Designing a nanobody against a ThiS family protein

A methionine stands just ahead of the glycines that end the target chain, its flexible, oily side chain set in a nearly bare tail. The target is a ThiS family protein from Pelotomaculum, and the binder is a nanobody.

Target sequence: MGSEPASPITVKFKSYVTPSEHVEGFESGKEFPLKLRAAITLEELVQQLFSKNRNHIGFKVVNGKVVKDKVLSDGDLIEIYRLMGGG

Starting binder: QVQLVESGGGLVQAGGSLRLSCAASGYTSSIVYYGWFRQAPGKEREGVAAMRAGDGRTLYADSVKGRFTISRDKGKNTVYLQMDSLKPEDTATYYCAAISRDDGGEFTDHWGQGTQVTVSS

Predicted starting complex, target first:
């Protein structure tokens, strides 16, 4: 007990972009709880989940604010909106 | 199927205002959110504003927050972008977009044709 790693956090995650990596509990456009290591940043999370399709992301939103990056905290609401591309 | 038609672009002096309109038609009840994007020559396309269709919650890029307002007229299925305090940096082609959910639960992008906004100094 004398030396513990930082506690994991749980965020609320919702994405209109389907992760290129498998994400347990994911449904497009539906919010679900996602457990993450402490001190993970939004950009690190995006790289982990959307490693092959991050160019499909239009807005990254944390707690209602569009951001480039943020060190994520327990309880943060994360929303990923599509980059609406022409075909 | 959803169609989007944009209008309202033009030339305006810095400090001026424009209002863009986006008329949505077709199966509009399937739309889950609307967005406005813009693209200036030589730059990547960027999101400007978004609105969730269900609860009307709005989102703005930092560069336009406090100056631009996305809104919707439910009776006409029309989404607007009110652009106030325009700057030369706002010069771009502006695109309306919508995301719809199909019967299988998949999301589909819909685009307008784009409308030019030019802000002179």
């Amino acid at each position: 007990m004398g030396s513990e790693p930082a506690s994991p956090i749980t965020v609320k995650f919702k994405s209109y972009v389907t992760p290129s990596e498998h994400v347990e509990g994911f449904e497009s456009g539906k919010e679900f709880p996602l457990k993450l290591r402490a001190a993970i940043t939004l950009e690190e999370l995006v790289q982990q989940l959307f490693s092959k399709n991050r160019n499909h992301i239009g807005f990254k939103v944390v707690n209602g604010k569009v951001v480039k990056d943020k060190v994520l905290s327990d309880g943060d609401l994360i929303e990923i909106y599509r980059l609406m591309g022409g075909g | 199927q959803v169609q989007l038609v944009e209008s309202g672009g033009g030339l305006v002096q810095a400090g001026g205002s424009l209002r863009l309109s986006c008329a949505a038609s077709g199966y509009t009840s399937s739309i889950v959110y609307y967005g406005w994007f813009r693209q200036a020559p030589g730059k990547e396309r960027e999101g400007v504003a978004a609105m969730r269709a269900g609860d009307g919650r709005t989102l703005y890029a930092d560069s336009v927050k406090g100056r631009f307002t996305i809104s919707r007229d439910k009776g006409k299925n029309t989404v607007y972008l009110q652009m106030d305090s325009l700057k030369p940096e706002d010069t771009a082609t502006y695109y309306c977009a919508a995301i719809s959910r199909d019967d299988g639960g998949e999301f589909t992008d819909h685009w307008g044709q784009g409308t030019q906004v030019t802000v002179s100094s």

All structures and outcomes here are computed predictions, judged at the interface, and none is measured. Residues are numbered sequentially along each chain, not by an antibody scheme. Every mutation is in the binder, and each mutant is compared with the reference, the best design so far, which at first is the starting binder.

1. Problem: Is the R57H mutant, altered in CDR2, predicted to weaken or strengthen the association with the target? Solution: To weaken it. In the reference, R57 forms a salt bridge with E79 on a target strand, whereas the mutant cannot be placed reliably. Histidine is shorter and mostly uncharged, so it probably cannot sustain that pairing. R57 stays.

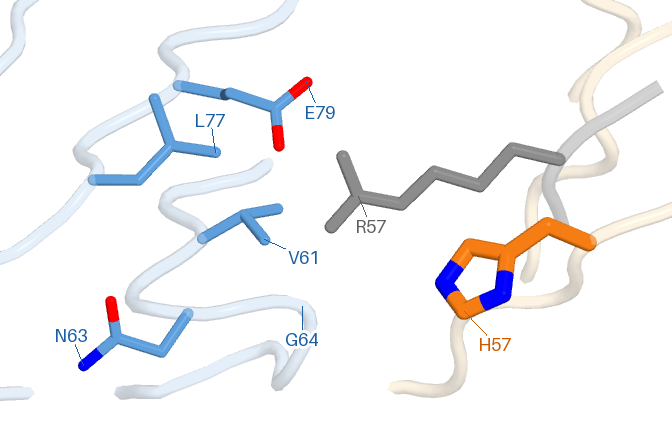
R57H near target V61, G64 and E79, with the old side chain gray, the new one orange and target residues blue. Dashes in these pictures mark polar contacts in a single prediction; a bond that most other predictions lack is treated as absent in the text.

2. Problem: In the model, does D109L in CDR3 help or hurt? Solution: It hurts. D109 pairs with the positive charge of target R82, and with leucine the binding geometry becomes uncertain. A hydrocarbon side chain offers arginine no countercharge, which is the likely cost. The reference is unchanged.

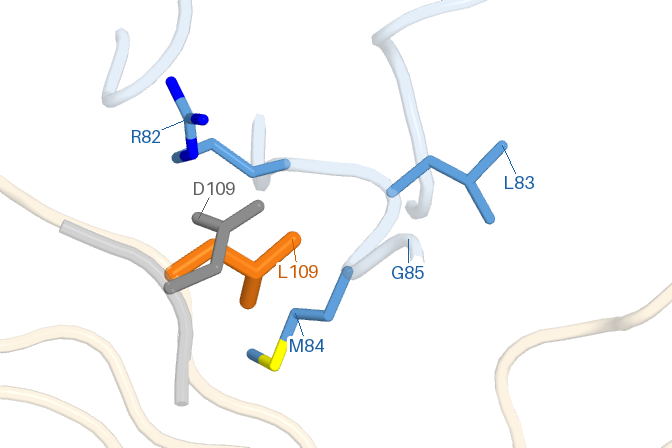
D109L laid onto the earlier design's pose, beside target R82, L83 and M84.

3. Problem: If the binder carried G35D in CDR1, would its predicted binding get stronger? Solution: Yes, it would. G35 has no lasting contact with the target, while D35 rests against target M84. Framework residue R45 also gains contact with target L83 and a hydrogen bond to the backbone of M84. Aspartate is an unusual partner for methionine, so the benefit may come from filling space and settling the target's tail, more than from charge. G35D enters the reference.

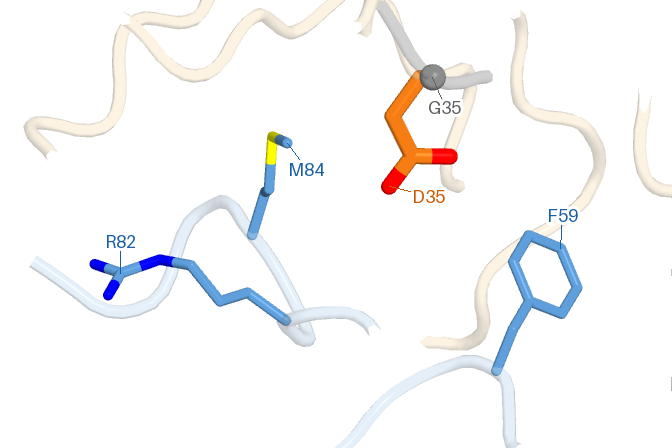
G35D with target F59, R82 and M84.

4. Problem: Does Y33L in CDR1 strengthen or weaken the modelled complex? Solution: It weakens it greatly. Y33 lies against target Y16, Y81 and M84 and hydrogen-bonds to the backbone of R82. The leucine mutant has no dependable placement. Leucine is hydrophobic but lacks both the flat ring and the hydroxyl, so oiliness alone appears insufficient here. Y33 stays.

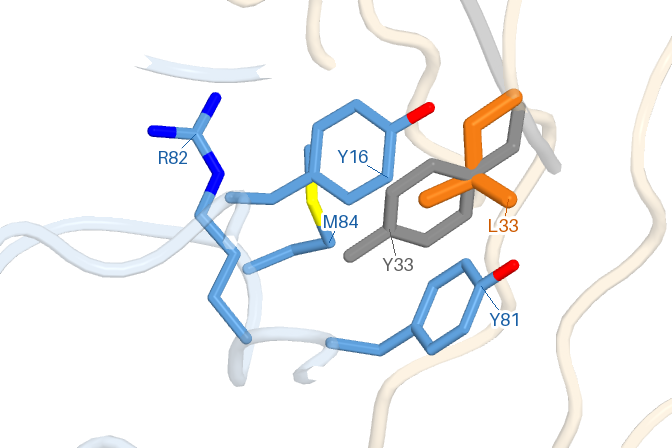
Y33L among target Y16, Y81, R82 and M84.

5. Problem: Is the Y33E mutant expected to weaken or strengthen the association? Solution: To weaken it severely. The ring contacts and backbone hydrogen bond of Y33 give way to an uncertain arrangement. Glutamate can accept hydrogen bonds, but it would put a charge among the target's tyrosines and methionine. Together with Y33L, this suggests a need for tyrosine's combination of ring and polar tip. The reference stands.

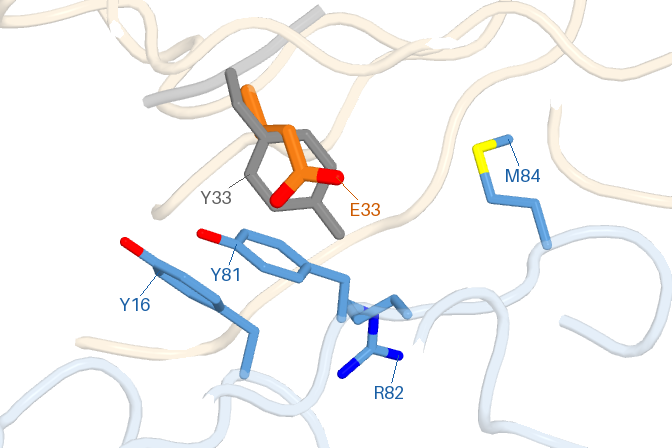
Y33E among target Y16, Y81, R82 and M84.

6. Problem: Do R52V in CDR2 and I99V in CDR3 together help or hurt predicted binding? Solution: They help. R52 has a salt bridge with target E79 but also sits near the like charge of target K14; V52 has neither interaction and only grazes target Y81. The smaller V99 gives up isoleucine's contact with target Y16 while keeping R82 and M84. Less crowding of positive charge may contribute, although binder R57 now lies near K14 itself. Neither mutation can be credited alone, and both are carried forward.

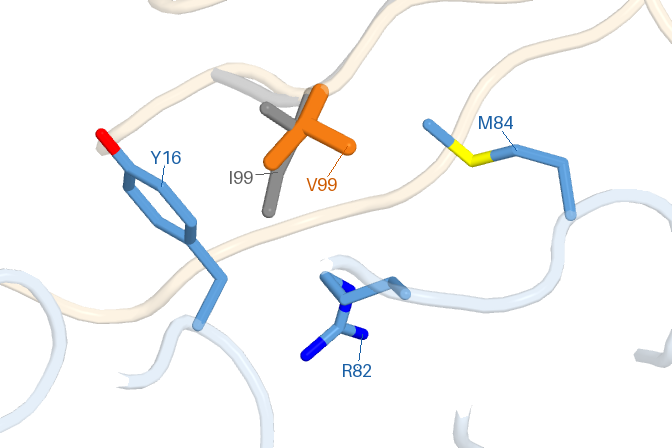
I99V, one of the paired mutations, with target Y16, R82 and M84.

7. Problem: If the binder carried A98Y and F107W, both in CDR3, would its computed binding get stronger? Solution: No, it would weaken instead. A98 brushes target M84, while Y98 finds no steady partner. F107 lies against target Y16, S28 and G29; W107 keeps Y16, adds R82 and hydrogen-bonds to S28, but leaves G29. Elsewhere, binder Y33 and D35 lose target M84, and binder F37 loses target G85. The added bulk may shift the tail, though either mutation could be responsible. Neither is kept.

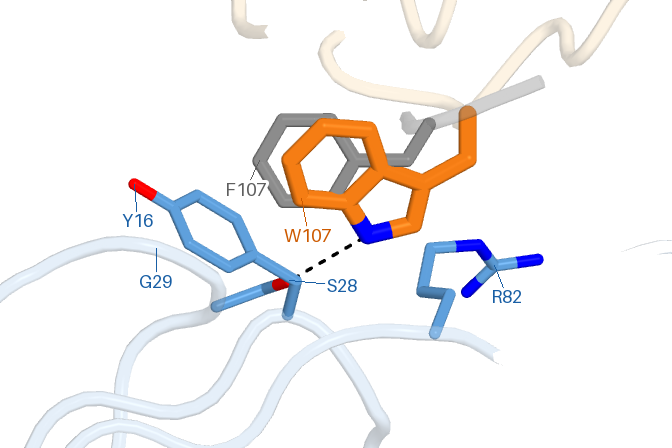
F107W, one of the paired mutations, with target Y16, S28, G29 and R82.

8. Problem: Does F107E strengthen or weaken the predicted complex? Solution: It does neither. Glutamate gives up the ring's contacts with target Y16 and G29, but stays against S28, hydrogen-bonds to it and forms a salt bridge with target R82. The polar gains seem to offset the lost packing, so this position can apparently use quite different chemistries. With no clear advantage to the mutant, the reference keeps F107.

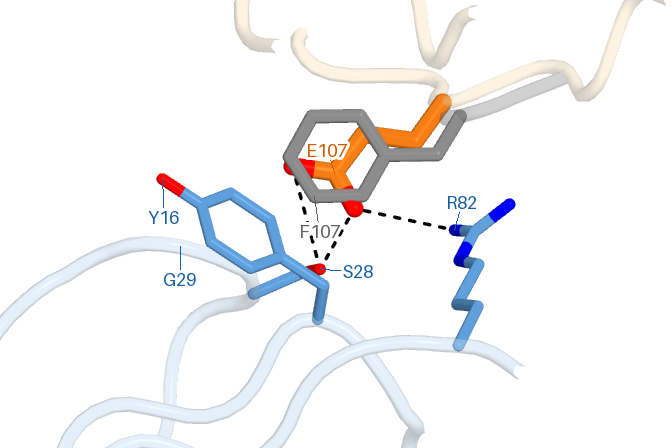
F107E with target Y16, S28, G29 and R82.

9. Problem: Is the A97I mutant, altered in CDR3, computed to weaken or strengthen the association? Solution: To weaken it sharply. Both alanine and isoleucine touch target M84. Around them, binder Y95 and W111 gain contact with M84, while Y33 and D35 lose it and F37 loses target G85. Isoleucine branches close to the backbone and may fit awkwardly, but the contacts alone do not explain so large a drop. The mutation is discarded.

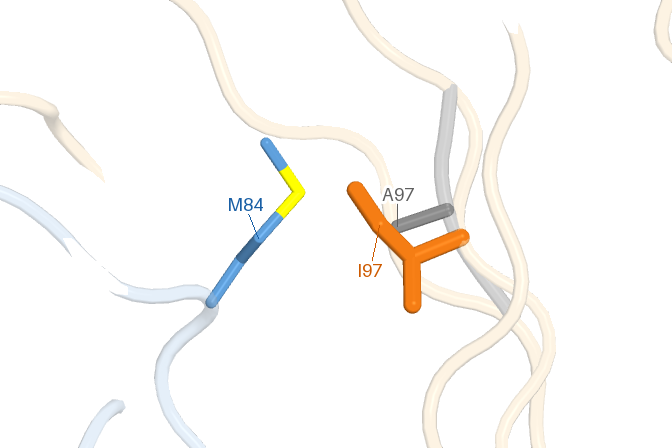
A97I beside target M84.

10. Problem: Does D109V help or hurt in the prediction? Solution: It hurts badly. In the current reference, D109 both forms its salt bridge with target R82 and touches target M84. With valine, the model settles on no trustworthy complex. Valine might suit a methionine neighbour, but like leucine it leaves the arginine without this acidic partner. D109 stays.

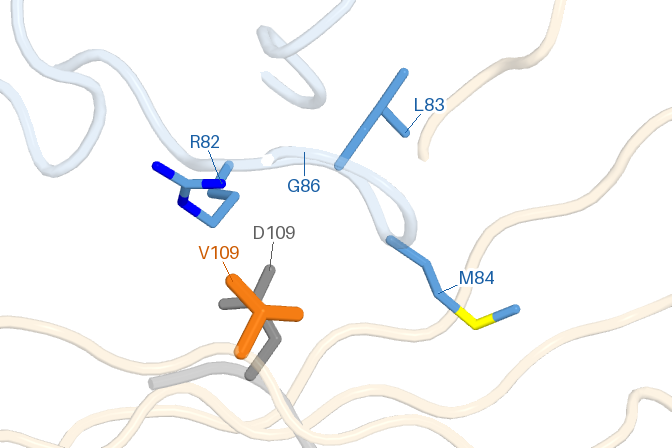
D109V near target R82, L83, M84 and G86.

11. Problem: If the binder carried L59T in CDR2, would its modelled binding get stronger? Solution: No, it would become much weaker. Binder L59 covers a hydrophobic patch made of target V61, V66 and Y81, and the threonine mutant's position on the target is unresolved. Threonine is shorter and more polar, so it probably covers that patch poorly. L59 is retained.

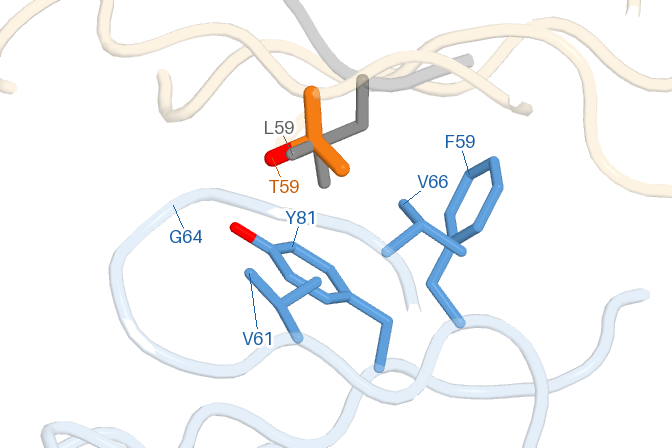
L59T near target F59, V61, V66 and Y81.

12. Problem: Do V52F and A98L together strengthen or weaken the computed complex? Solution: They weaken it greatly. Where V52 only skims target Y81, F52 sits against both Y81 and Y16. L98, like the alanine it replaces, makes only marginal contact with target M84, and binder Y33 loses its contact with that methionine. The new ring may crowd Y33, which uses the same target tyrosines, but the effect of A98L cannot be separated out. Added contact does not guarantee a better fit, and both mutations are dropped.

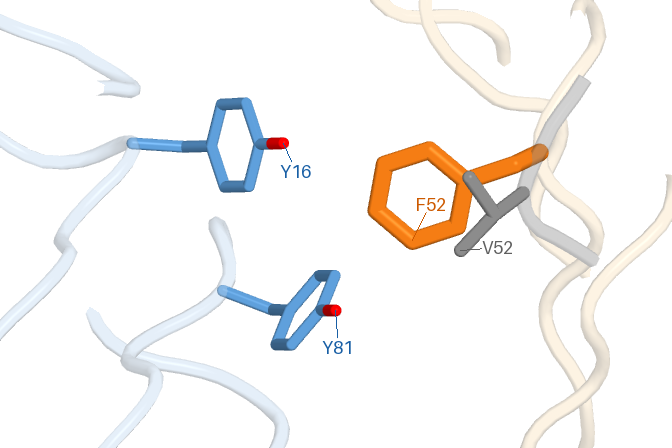
V52F, one of the paired mutations, with target Y16 and Y81.

13. Problem: Is the mutant with Y33E and V52I predicted to weaken or strengthen the association? Solution: To weaken it severely. The reference has Y33 nestled among target Y16, Y81 and M84 and bonded to the R82 backbone, with V52 at the edge of Y81. Neither replacement can be located with confidence. Y33E is very damaging by itself in mutant 5 and could account for this result, so little can be said about V52I. The reference is unchanged.

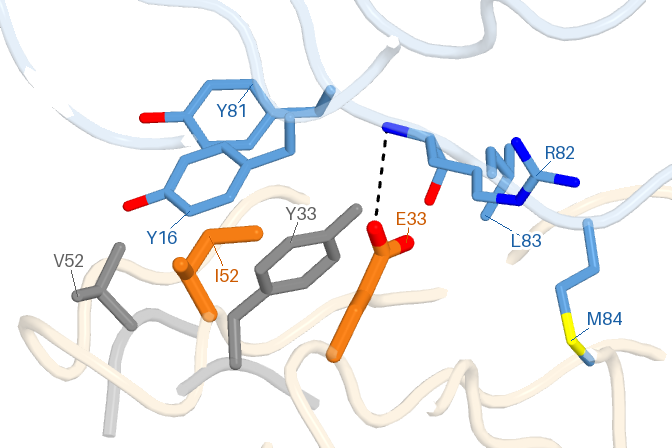
Y33E and V52I, with target Y16, Y81, R82 and M84.

14. Problem: On the current reference, is D109L expected to help or hurt? Solution: To hurt, and by a wide margin. Replacing D109 removes the residue that pairs with target R82 and touches M84, and again no reliable arrangement emerges. The mutations adopted since mutant 2 do not appear to make the acid dispensable. D109 stays.

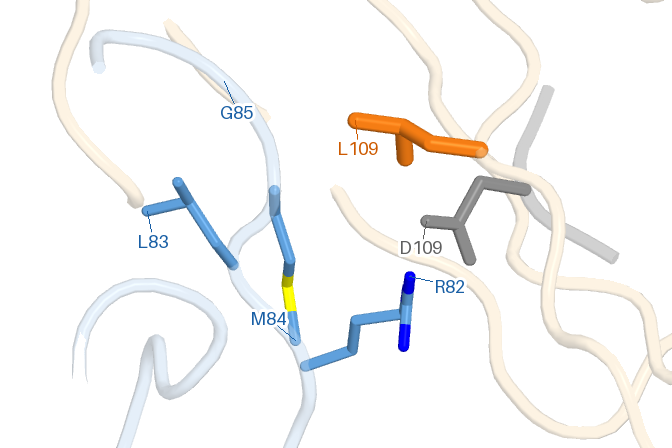
D109L near target R82, L83, M84 and G85.

15. Problem: If the binder carried A97F, would its predicted binding get stronger? Solution: Yes, it would. A97 touches only target M84, whereas F97 reaches R82 as well. Binder D35 moves from target M84 to target F59, binder F37 trades G85 for L83, and binder R45 gains M84 as Y33 loses it. The same losses occur with A97I, so they cannot by themselves decide the outcome. A flat ring may fit against methionine and arginine in a way that branched isoleucine cannot. A97F joins the reference.

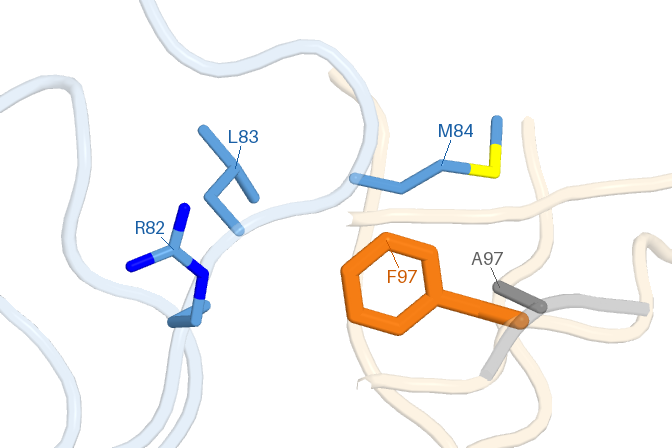
A97F with target R82, L83 and M84.

16. Problem: Does F97V strengthen or weaken the modelled complex? Solution: It weakens it greatly. Valine loses the ring's contact with target R82 and hardly reaches M84. Binder D35 parts from target F59 and binder Y95 from M84, and a new contact between binder F107 and target R82 does not compensate. Both valine and isoleucine fare poorly here, which suggests that shape matters as well as size. F97 stays.

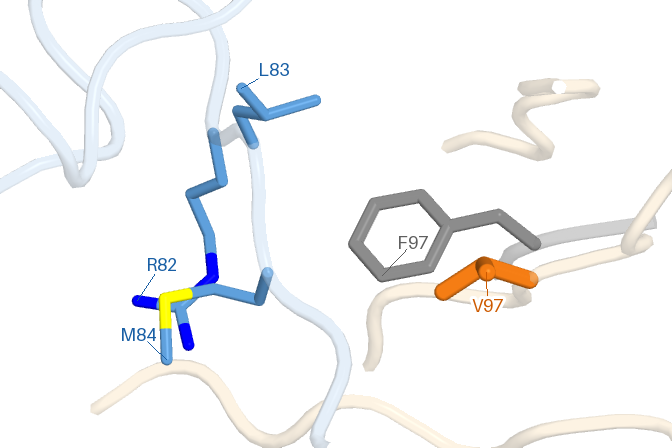
F97V with target R82, L83 and M84.

17. Problem: Is the mutant with Y33V and, in CDR3, R101V expected to weaken or strengthen the association? Solution: To weaken it sharply. Y33 contacts target Y16 and Y81 and hydrogen-bonds to the R82 backbone, while R101 hydrogen-bonds to the backbone of target S28. Valine side chains can make neither bond, and the mutant's placement is uncertain. Earlier results make Y33V a likely cause, but the share of R101V is unknown. Neither is kept.

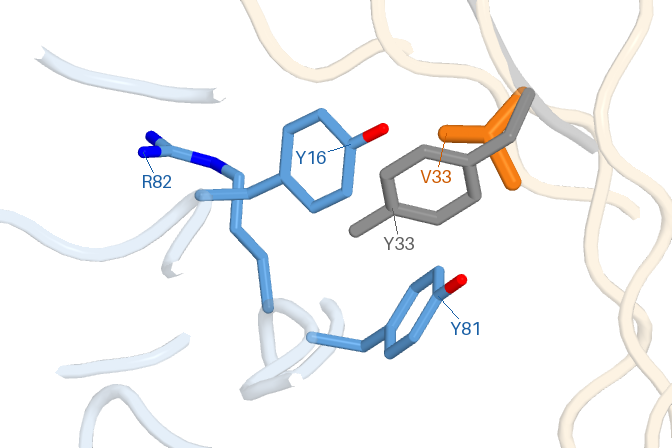
Y33V laid onto the earlier design's pose, with target Y16, Y81 and R82.

The best design overall is mutant 15, which carries G35D, R52V, I99V and A97F. It is predicted to bind far better than the starting binder, and its interface is modelled with confidence.

Final binder: QVQLVESGGGLVQAGGSLRLSCAASGYTSSIVYYDWFRQAPGKEREGVAAMVAGDGRTLYADSVKGRFTISRDKGKNTVYLQMDSLKPEDTATYYCFAVSRDDGGEFTDHWGQGTQVTVSS

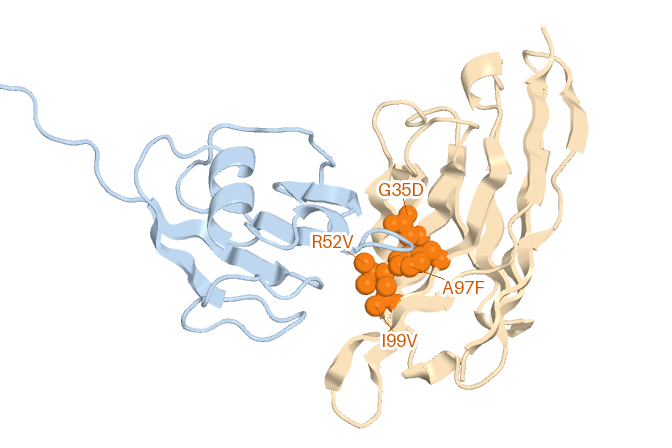
The whole final complex, with the target pale blue, the binder pale orange and the side chains that differ from the start as orange spheres.

The predictions favor a binder that encloses the target's tail around M84. An aromatic ring at binder position 97 meets both M84 and R82, while framework residues F37, R45, Y95 and W111 line the tail, with R45 hydrogen-bonding to its backbone. Aspartate is preferred to glycine at binder position 35, where it finally rests against target F59.

Beside the tail, the predictions favor tyrosine at binder position 33 for the target's Y16, Y81 and R82 backbone, and leucine at binder position 59 for target V61 and Y81. They also favor complementary charges: binder D109 for target R82, and binder R57 for target E79. Valines at binder positions 52 and 99 are favored as a pair, and position 107 accepts either phenylalanine or glutamate.

The changes to avoid, by these predictions, are replacing Y33, shortening L59 to a polar residue, giving up the charge at 57 or 109, and placing isoleucine or valine at 97. Extra bulk at 98 also fares poorly, though it is tested only alongside a larger residue at 52 or 107.